A tyrosine, set in a loop beside a nonpolar patch of leucine, isoleucine and valine, was the most distinctive residue of the site. Around it lay a helix and strands bearing both acidic and basic side chains. The target was the Streptococcus sobrinus protein annotated as a signal transduction response regulator with a propionate catabolism activator N-terminal domain, possibly represented here by a single domain. The binder was an antibody Fv. All structures and outcomes below were computed, and none was measured in an experiment.

Target sequence: MMPTVKVLGIAPYRELQQSMSEVSKQFPDIEIDTCLANLDSAKEIVKSVSPHQYDAILSRGGTADLIKDMINIPVIDVSISL

Starting design: VH: EVQLVESGGVLVKPGGSLKLSCAASGFKLIFYDMSWVRQTPEKRLEWVATISRDGSETYYTDDVKGRFTVSRDNARNNLFLQMSHLRSEDTGIYYCSRLQFPNVFGFWGRGTTLTVSS VL: DIQMTQSPTSLSVSVGETVTITCRISENIENALAWYQQKEGKSPQLLVYAASFLKDGVPSRFSGSGSGTQYSLKINSLQSEDFGNYYCQHYYDFPLTFGGGTKVEIK

In silico complex, binder last:
Amino acid sequence: MMPTVKVLGIAPYRELQQSMSEVSKQFPDIEIDTCLANLDSAKEIVKSVSPHQYDAILSRGGTADLIKDMINIPVIDVSISL
Amino acid sequence: EVQLVESGGVLVKPGGSLKLSCAASGFKLIFYDMSWVRQTPEKRLEWVATISRDGSETYYTDDVKGRFTVSRDNARNNLFLQMSHLRSEDTGIYYCSRLQFPNVFGFWGRGTTLTVSS
Amino acid sequence: DIQMTQSPTSLSVSVGETVTITCRISENIENALAWYQQKEGKSPQLLVYAASFLKDGVPSRFSGSGSGTQYSLKINSLQSEDFGNYYCQHYYDFPLTFGGGTKVEIK
């Protein structure tokens, strides 16, 4: 059995949030929870992330750059992934 | 559609034991931390227990430590609460809840009623 | 333990009025606060998390605010379907605890 992967998607705008949700449906062993947040609001949200809840965080551009140093969980910038 | 259906609540005498079940559908349980939350007859909400996605970590409110055990069967999409040494103060509606980021009770079942009375 | 004091205990209001419910916390919980609504005969439902973020599908007349040790839930232009009980909850540390609830009654 392939391992399951739980992802938190922090989308700075609604269209990206919807895209993350739709991509999640294509991969049965991946689950993406999404929230709408950018910059300062994204920083506030990631303070609450615990290491056992998520295997990775998916975000974009400047938001991804800001939060990378705040957590021990990998942050994946969607501008360099599908 | 996400659904959580609790079962097993009945009338039990003090000191008794009971196992509650929660059947999950519309999502895979293995992706989510899960909790039990109870509501007293006075309408107070009390968190009871939390279990991590893989079952490796469990957390309990102090009132139930040593008496209640939360467990999960991810292959069958079921959550359980084994209760022993029941007291009248355990009376209430027991909800299972799927935790949502950042650690909030995002989805709730319909509840099952436990009454502990002589 | 983190203590939560929710006020008021009850409100009687008319449709169209603005309601504010307050939750005071015994220590700084760094916005780790949620609000729930429970309509008569139903299970609780999440409205707000992280003090000010609305759950998807929650009407925009609901808003959360506050920081540190004091937080508020505001209902602008209250509707008849907003009748029920409201609870704050912190998730800063275990044990997770709820406020005592606020009953909102529609005149």

Residues were numbered sequentially along each chain, without an antibody numbering scheme. In the starting model, heavy-chain F101 lay against that tyrosine, target Y54, and against target L8, I45 and V49. Heavy-chain CDR-H1 covered the strands around target K6 and E31, while the light chain met the helix carrying target S41 and E44. Each step made two swaps in the working design, the best found up to that point, and was judged against it.

## Step 1: CDR-H1 and the light-chain framework

Heavy-chain Y32→H and light-chain Y49→I together produced a large predicted loss. Heavy-chain Y32 had hydrogen bonded to target E31 and D33, whereas light-chain Y49 only grazed target C35. The shorter histidine may have been unable to reach both carboxylates, but the variant could not be placed reliably on the target, and neither swap could be singled out. The starting design was retained.

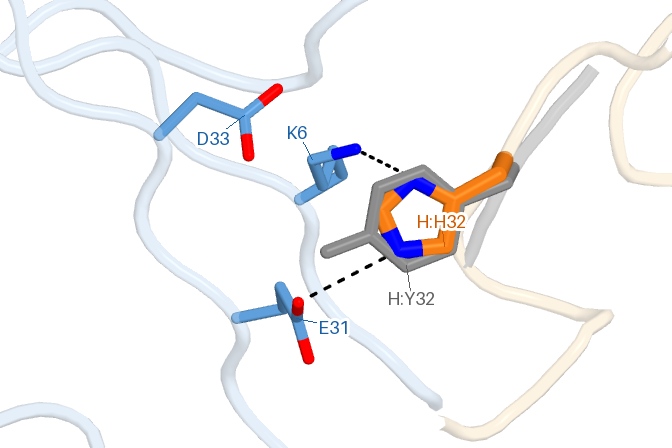
Heavy-chain Y32→H beside target K6, E31 and D33, with the old side chain in gray, the new one in orange and target residues in blue. In every panel, a dashed line is a polar contact in that particular model; the discussion ignores those that don't recur across predictions.

## Step 2: Two heavy-chain carboxylates

With heavy-chain D33→Q in CDR-H1 and heavy-chain E57→Q in CDR-H2, the modelled interface deteriorated sharply. Heavy-chain D33 had formed a hydrogen bond with target H52, while heavy-chain E57 had no lasting contact. Glutamine is longer than aspartate and lacks its charge, so the swap at position 33 was the likelier cause, although no dependable complex emerged to show it. Both swaps were dropped.

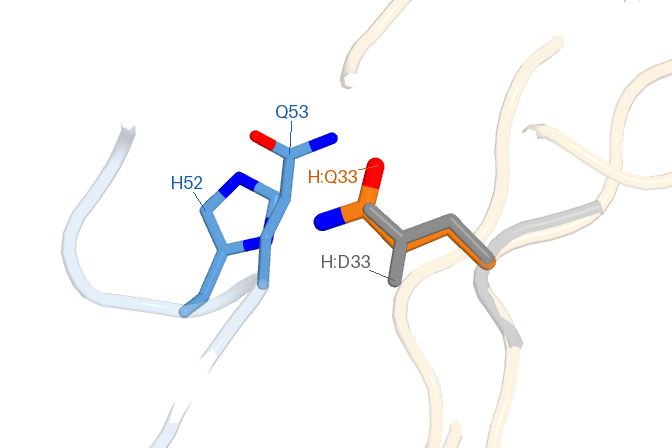
Heavy-chain D33→Q near target H52 and Q53, with the variant superimposed on the pose of the earlier design.

## Step 3: CDR-H1 and CDR-L2

The design carrying heavy-chain I30→R and light-chain F53→V was predicted to bind more tightly. Heavy-chain I30 had simply rested on target T4. Arginine preserved that contact and added a hydrogen bond to the backbone of target P28 and a salt bridge with target D29, a natural use of a long, basic side chain beside an acidic loop.

Light-chain F53 had covered target S41 and I45. The smaller valine kept S41, and light-chain Y49 now packed against I45. Heavy-chain F101 also shifted, trading its packing on target V49 and Y54 for contact with C35 and a backbone hydrogen bond to Y54. Either swap may have contributed, and both entered the working design.

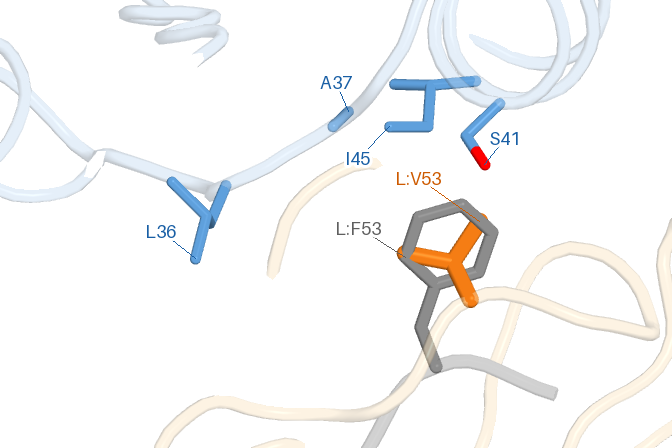
Light-chain F53→V beside target L36, A37, S41 and I45.

## Step 4: Heavy-chain 33 and light-chain 49

Pairing heavy-chain D33→Q with light-chain Y49→M led to a large predicted loss. In the working design, heavy-chain D33 lay against target Q53 and light-chain Y49 against target I45. The variant's position on the target was too uncertain to yield new contacts. Both positions had now figured in repeated losses, suggesting that the short acid, the aromatic ring or both were needed. Neither swap was kept.

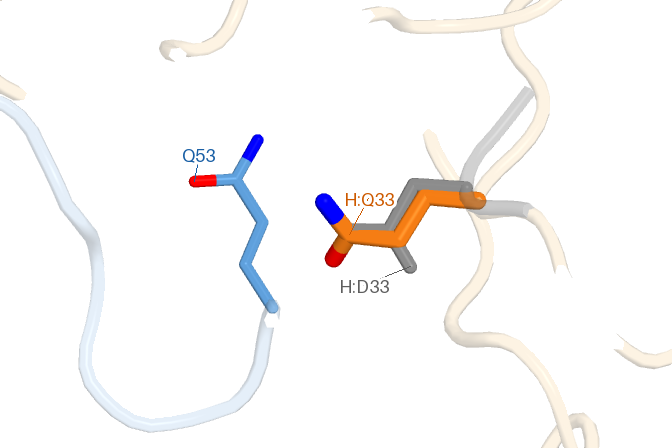
Heavy-chain D33→Q next to target Q53.

## Step 5: Both ends of CDR-L2

Light-chain A50→V and D56→Q gave a design predicted to bind more weakly. Valine still touched target E44, as alanine had, and glutamine retained the hydrogen bond to target Q17. The differences arose nearby: light-chain Y49 lost target I45, light-chain V53 lost target S41, and heavy-chain F101 moved from target C35 toward S48 and V49. The branched valine may have nudged the light chain off the helix, though the lost charge at position 56 could also have mattered. The working design was unchanged.

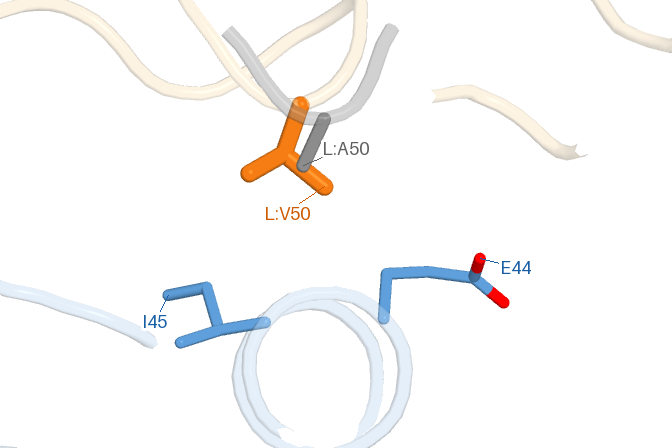
Light-chain A50→V beside target E44 and I45.

## Step 6: Light-chain 53 and 56

The modelled interface deteriorated greatly after light-chain V53→I and D56→Y. Light-chain V53 had packed on target S41, and light-chain D56 had hydrogen bonded to target Q17, but the variant had no credible bound arrangement. Since position 53 had earlier accommodated phenylalanine, the size of isoleucine alone seemed a poor explanation, and the bulky tyrosine was the stronger suspect. The pair was discarded.

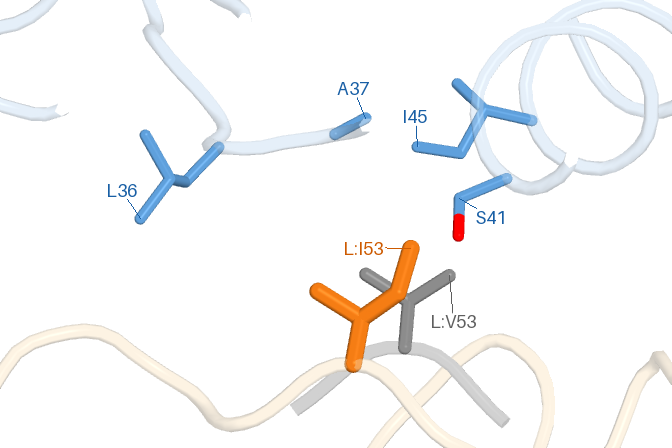
Light-chain V53→I near target L36, A37, S41 and I45.

## Step 7: The tip of CDR-H3

A predicted loss followed heavy-chain F101→N and P102→L. Phenylalanine had packed on target L8 and C35 and made backbone hydrogen bonds to target Q53 and Y54. Asparagine kept L8 and the bond to Y54, against which it also packed, but gave up the rest. Leucine extended the proline's contact with target S48 to V49 and bonded to Q53 through its backbone, and heavy-chain N103 also gained a bond to Q53. These additions did not rescue the design, perhaps because a polar amide was costly to bury beside target L8. Neither swap was carried forward.

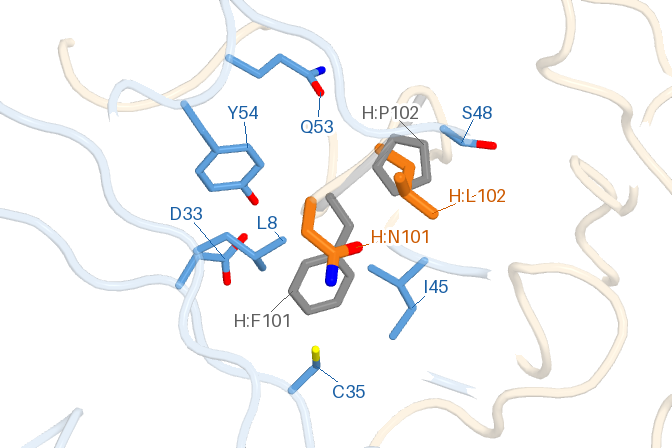
Heavy-chain F101→N and P102→L among target L8, D33, C35, I45, S48, Q53 and Y54.

## Step 8: Heavy-chain 30 and 31

Heavy-chain R30→Q combined with F31→Y was predicted to weaken binding. Glutamine held none of the arginine's contacts with target T4, P28 and D29. Phenylalanine had nestled among target T4, V5, K6, D29, I30 and E31, whereas tyrosine kept only T4 and K6, including the backbone hydrogen bond to K6. Heavy-chain K28 lost its bond to target P28, and heavy-chain F101 its bond to target Y54. Removing the charge and adding a hydroxyl to a snugly fitted ring were both plausible causes. The working design stood.

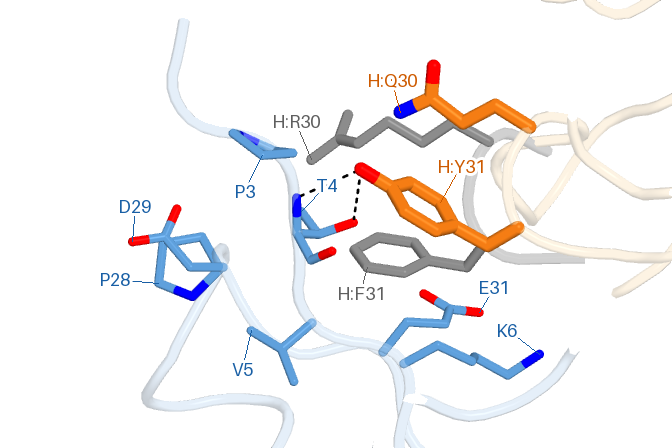
Heavy-chain R30→Q and F31→Y with target P3, T4, V5, K6, P28, D29 and E31.

## Step 9: Heavy-chain 100 and 101

The modelled interface improved with heavy-chain Q100→F and F101→L. Glutamine had only brushed target D33 and Y54, while the new phenylalanine packed against D33. Leucine at position 101 kept target L8 and the backbone bond to Y54, exchanged C35 for I45, and gave up the bond to Q53. Heavy-chain L99 now made a backbone bond to target Q53, and heavy-chain P102 reached target S50. Unlike asparagine, leucine remained nonpolar, which probably suited this patch, although its effect was not separated from that of the new ring. Both swaps were adopted.

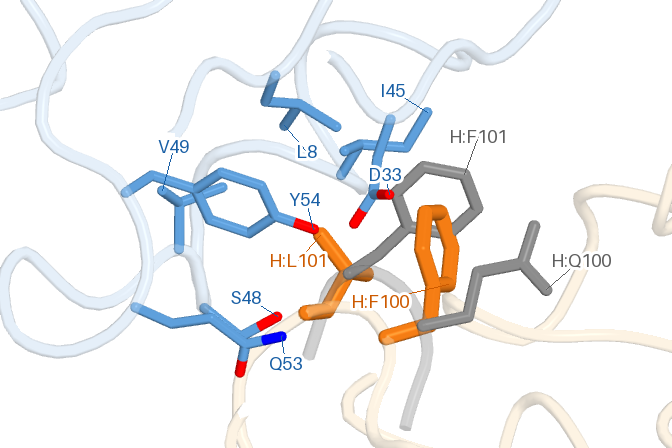
Heavy-chain Q100→F and F101→L among target L8, D33, I45, S48, V49, Q53 and Y54.

## Step 10: CDR-H1 and CDR-H2

After heavy-chain F31→M and R53→N, the design was predicted to bind far more weakly. Methionine retained target T4, K6 and E31 but lost V5, D29 and I30. Arginine had bonded to the backbone of target H52 and formed a salt bridge with target D55; the short, neutral asparagine scarcely reached H52. Heavy-chain R30 also let go of target P28 and D29, and swapped packing on T4 for a hydrogen bond. New links from heavy-chain K28 to target E31 and from heavy-chain D33 to target H52 apparently could not offset the disturbance to both loops. The swaps were set aside.

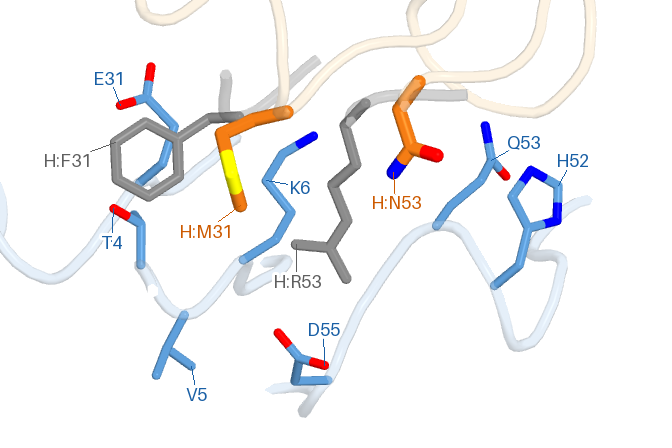
Heavy-chain F31→M and R53→N with target T4, V5, K6, E31, H52, Q53 and D55.

## Step 11: CDR-H3 and CDR-L1

Heavy-chain P102→S and light-chain E30→D brought a predicted gain. Proline had packed along target S48, V49 and S50. Serine instead hydrogen bonded to the backbone of S48 and, through its own backbone, to target Q53. Heavy-chain L101 gained a backbone-to-backbone bond with target S50, and heavy-chain D33 bonded to Q53 as heavy-chain L99 released it. A small polar residue, with the backbone NH that proline lacks, plausibly suited the end of this helix.

Light-chain E30 had made only glancing contact with target E44 and K47, whereas aspartate formed a salt bridge with K47. The charge was the same, so placement was probably what differed. The gain belonged to the pair, and both joined the working design.

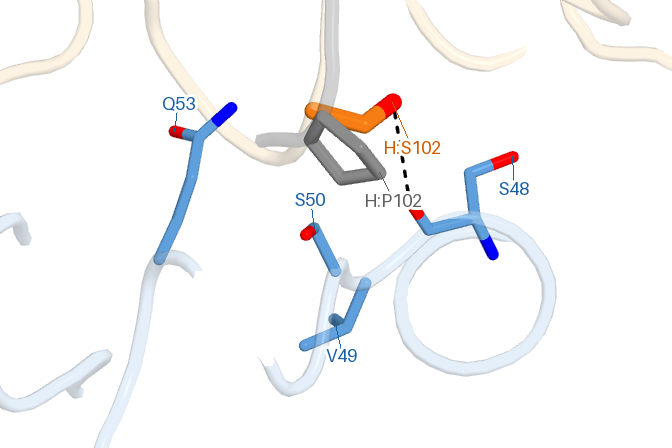
Heavy-chain P102→S beside target S48, V49, S50 and Q53.

## Step 12: Heavy-chain 103 and light-chain 32

Predicted binding was essentially unchanged by heavy-chain N103→P and light-chain A32→K. Asparagine had just touched target Q53, and proline made no steady contact. Lysine skimmed target K47 and S48, much as alanine had skimmed S48. Heavy-chain R53 stopped packing on target Q53, and light-chain N31 on target E44, at little apparent cost. Both swapped positions seemed peripheral, and the swaps were not kept.

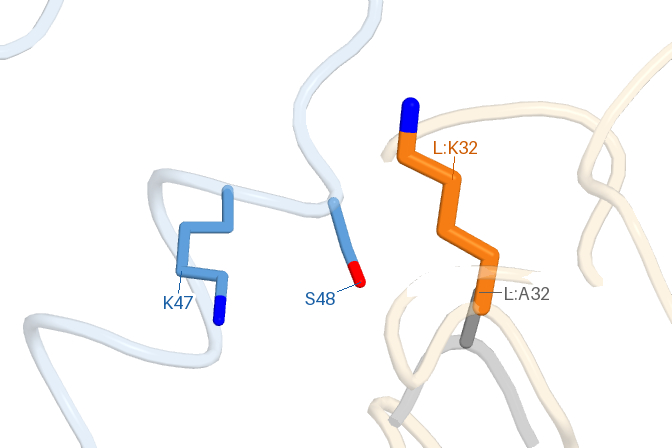
Light-chain A32→K near target K47 and S48.

## Step 13: Heavy-chain 28 and 57

With heavy-chain K28→R and E57→Y, the modelled interface held about level. Lysine had bonded to the backbone of target P28. Arginine also packed on P28, bonded to the backbone of target F27 and I30, and formed a salt bridge with target E31. However, heavy-chain R30 lost its salt bridge with target D29, and light-chain N31 its packing on target E44, which may have cancelled the benefit. Position 57 stayed clear of the target as either residue. The working design remained as before.

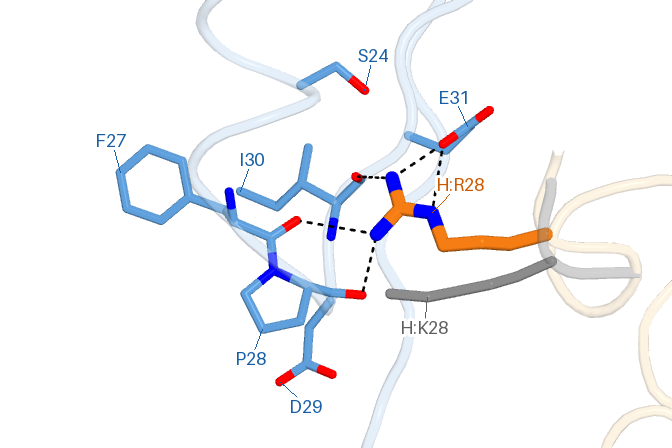
Heavy-chain K28→R with target S24, F27, P28, D29, I30 and E31.

## Step 14: Heavy-chain 28 and light-chain 49

Heavy-chain K28→R together with light-chain Y49→W caused a large predicted loss. Arginine again reached the backbone of target F27, P28 and I30 and paired with E31. Tryptophan added target C35 to the tyrosine's contact with I45. Yet heavy-chain F31 lost its packing on target K6, heavy-chain Y32 its bond to target D33, and heavy-chain L101 its contact with target I45. Because the arginine had been tolerated in the preceding step, tryptophan was the likelier cause, perhaps by displacing its neighbours. Neither swap was retained.

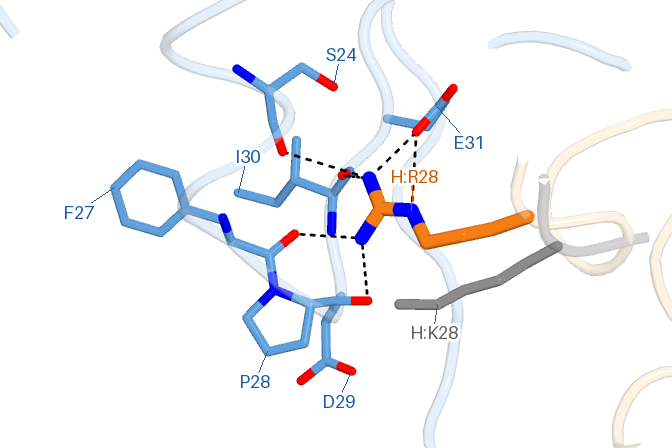
Heavy-chain K28→R near target S24, F27, P28, D29, I30 and E31.

## Step 15: Heavy-chain 31 and 32

The modelled interface deteriorated severely with heavy-chain F31→E and Y32→D. Glutamate hydrogen bonded to target T4 but lost much of the ring's packing and brought its charge close to target E31. Aspartate formed a salt bridge with target K6, but sat near the like charge of target D33, where tyrosine had bonded to both E31 and D33. Heavy-chain R98 was left close to target K6, another like-charge pairing, and heavy-chain R30 lost target P28 and D29. Repulsion and lost packing probably outweighed the new polar bonds. Both swaps were rejected.

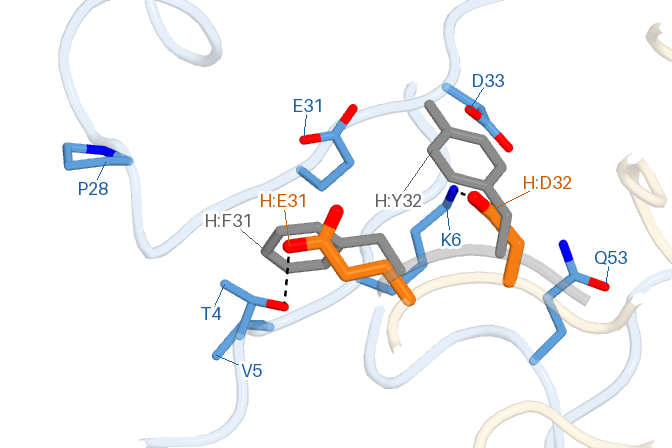
Heavy-chain F31→E and Y32→D with target T4, V5, K6, P28, E31, D33 and Q53.

## What the predictions favored

The best design overall came from step 11. It carried heavy-chain I30→R, Q100→F, F101→L and P102→S, with light-chain E30→D and F53→V. Its interface was modelled with confidence, and it was predicted to bind far more tightly than the starting design.

Final design: VH: EVQLVESGGVLVKPGGSLKLSCAASGFKLRFYDMSWVRQTPEKRLEWVATISRDGSETYYTDDVKGRFTVSRDNARNNLFLQMSHLRSEDTGIYYCSRLFLSNVFGFWGRGTTLTVSS VL: DIQMTQSPTSLSVSVGETVTITCRISENIDNALAWYQQKEGKSPQLLVYAASVLKDGVPSRFSGSGSGTQYSLKINSLQSEDFGNYYCQHYYDFPLTFGGGTKVEIK

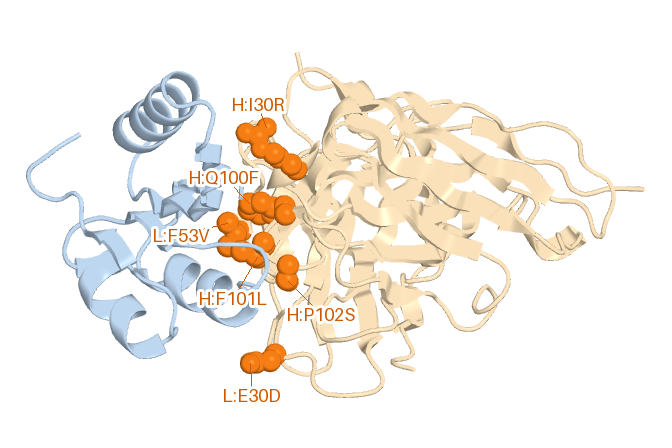
The whole final complex, with the target in pale blue, the binder in pale orange and side chains that differ from the start as orange spheres.

Because swaps came in pairs, the preferences at individual positions remained inferences. Over the target's strands, the predictions favored aromatic side chains: heavy-chain F31 between target T4, K6 and E31, heavy-chain Y32 bonding to target E31 and D33, and heavy-chain F100 resting on target D33. At the nonpolar patch of target L8, I45 and V49, they favored leucine at heavy-chain 101, followed by a small, hydrogen-bonding serine at 102. Around the edges they favored complementary charges, with heavy-chain R30 facing target D29, heavy-chain R53 facing target D55 and light-chain D30 facing target K47. Along the helix, the preferred arrangement was light-chain Y49 on target I45, accompanied by the compact light-chain A50 and V53.

The predictions disfavored designs that put acids at heavy-chain 31 and 32, a polar amide at heavy-chain 101, or glutamine in place of heavy-chain D33. The same held for those that replaced light-chain Y49 or D56, or removed either heavy-chain arginine from its salt bridge. Added contacts brought no predicted benefit when established ones nearby were lost.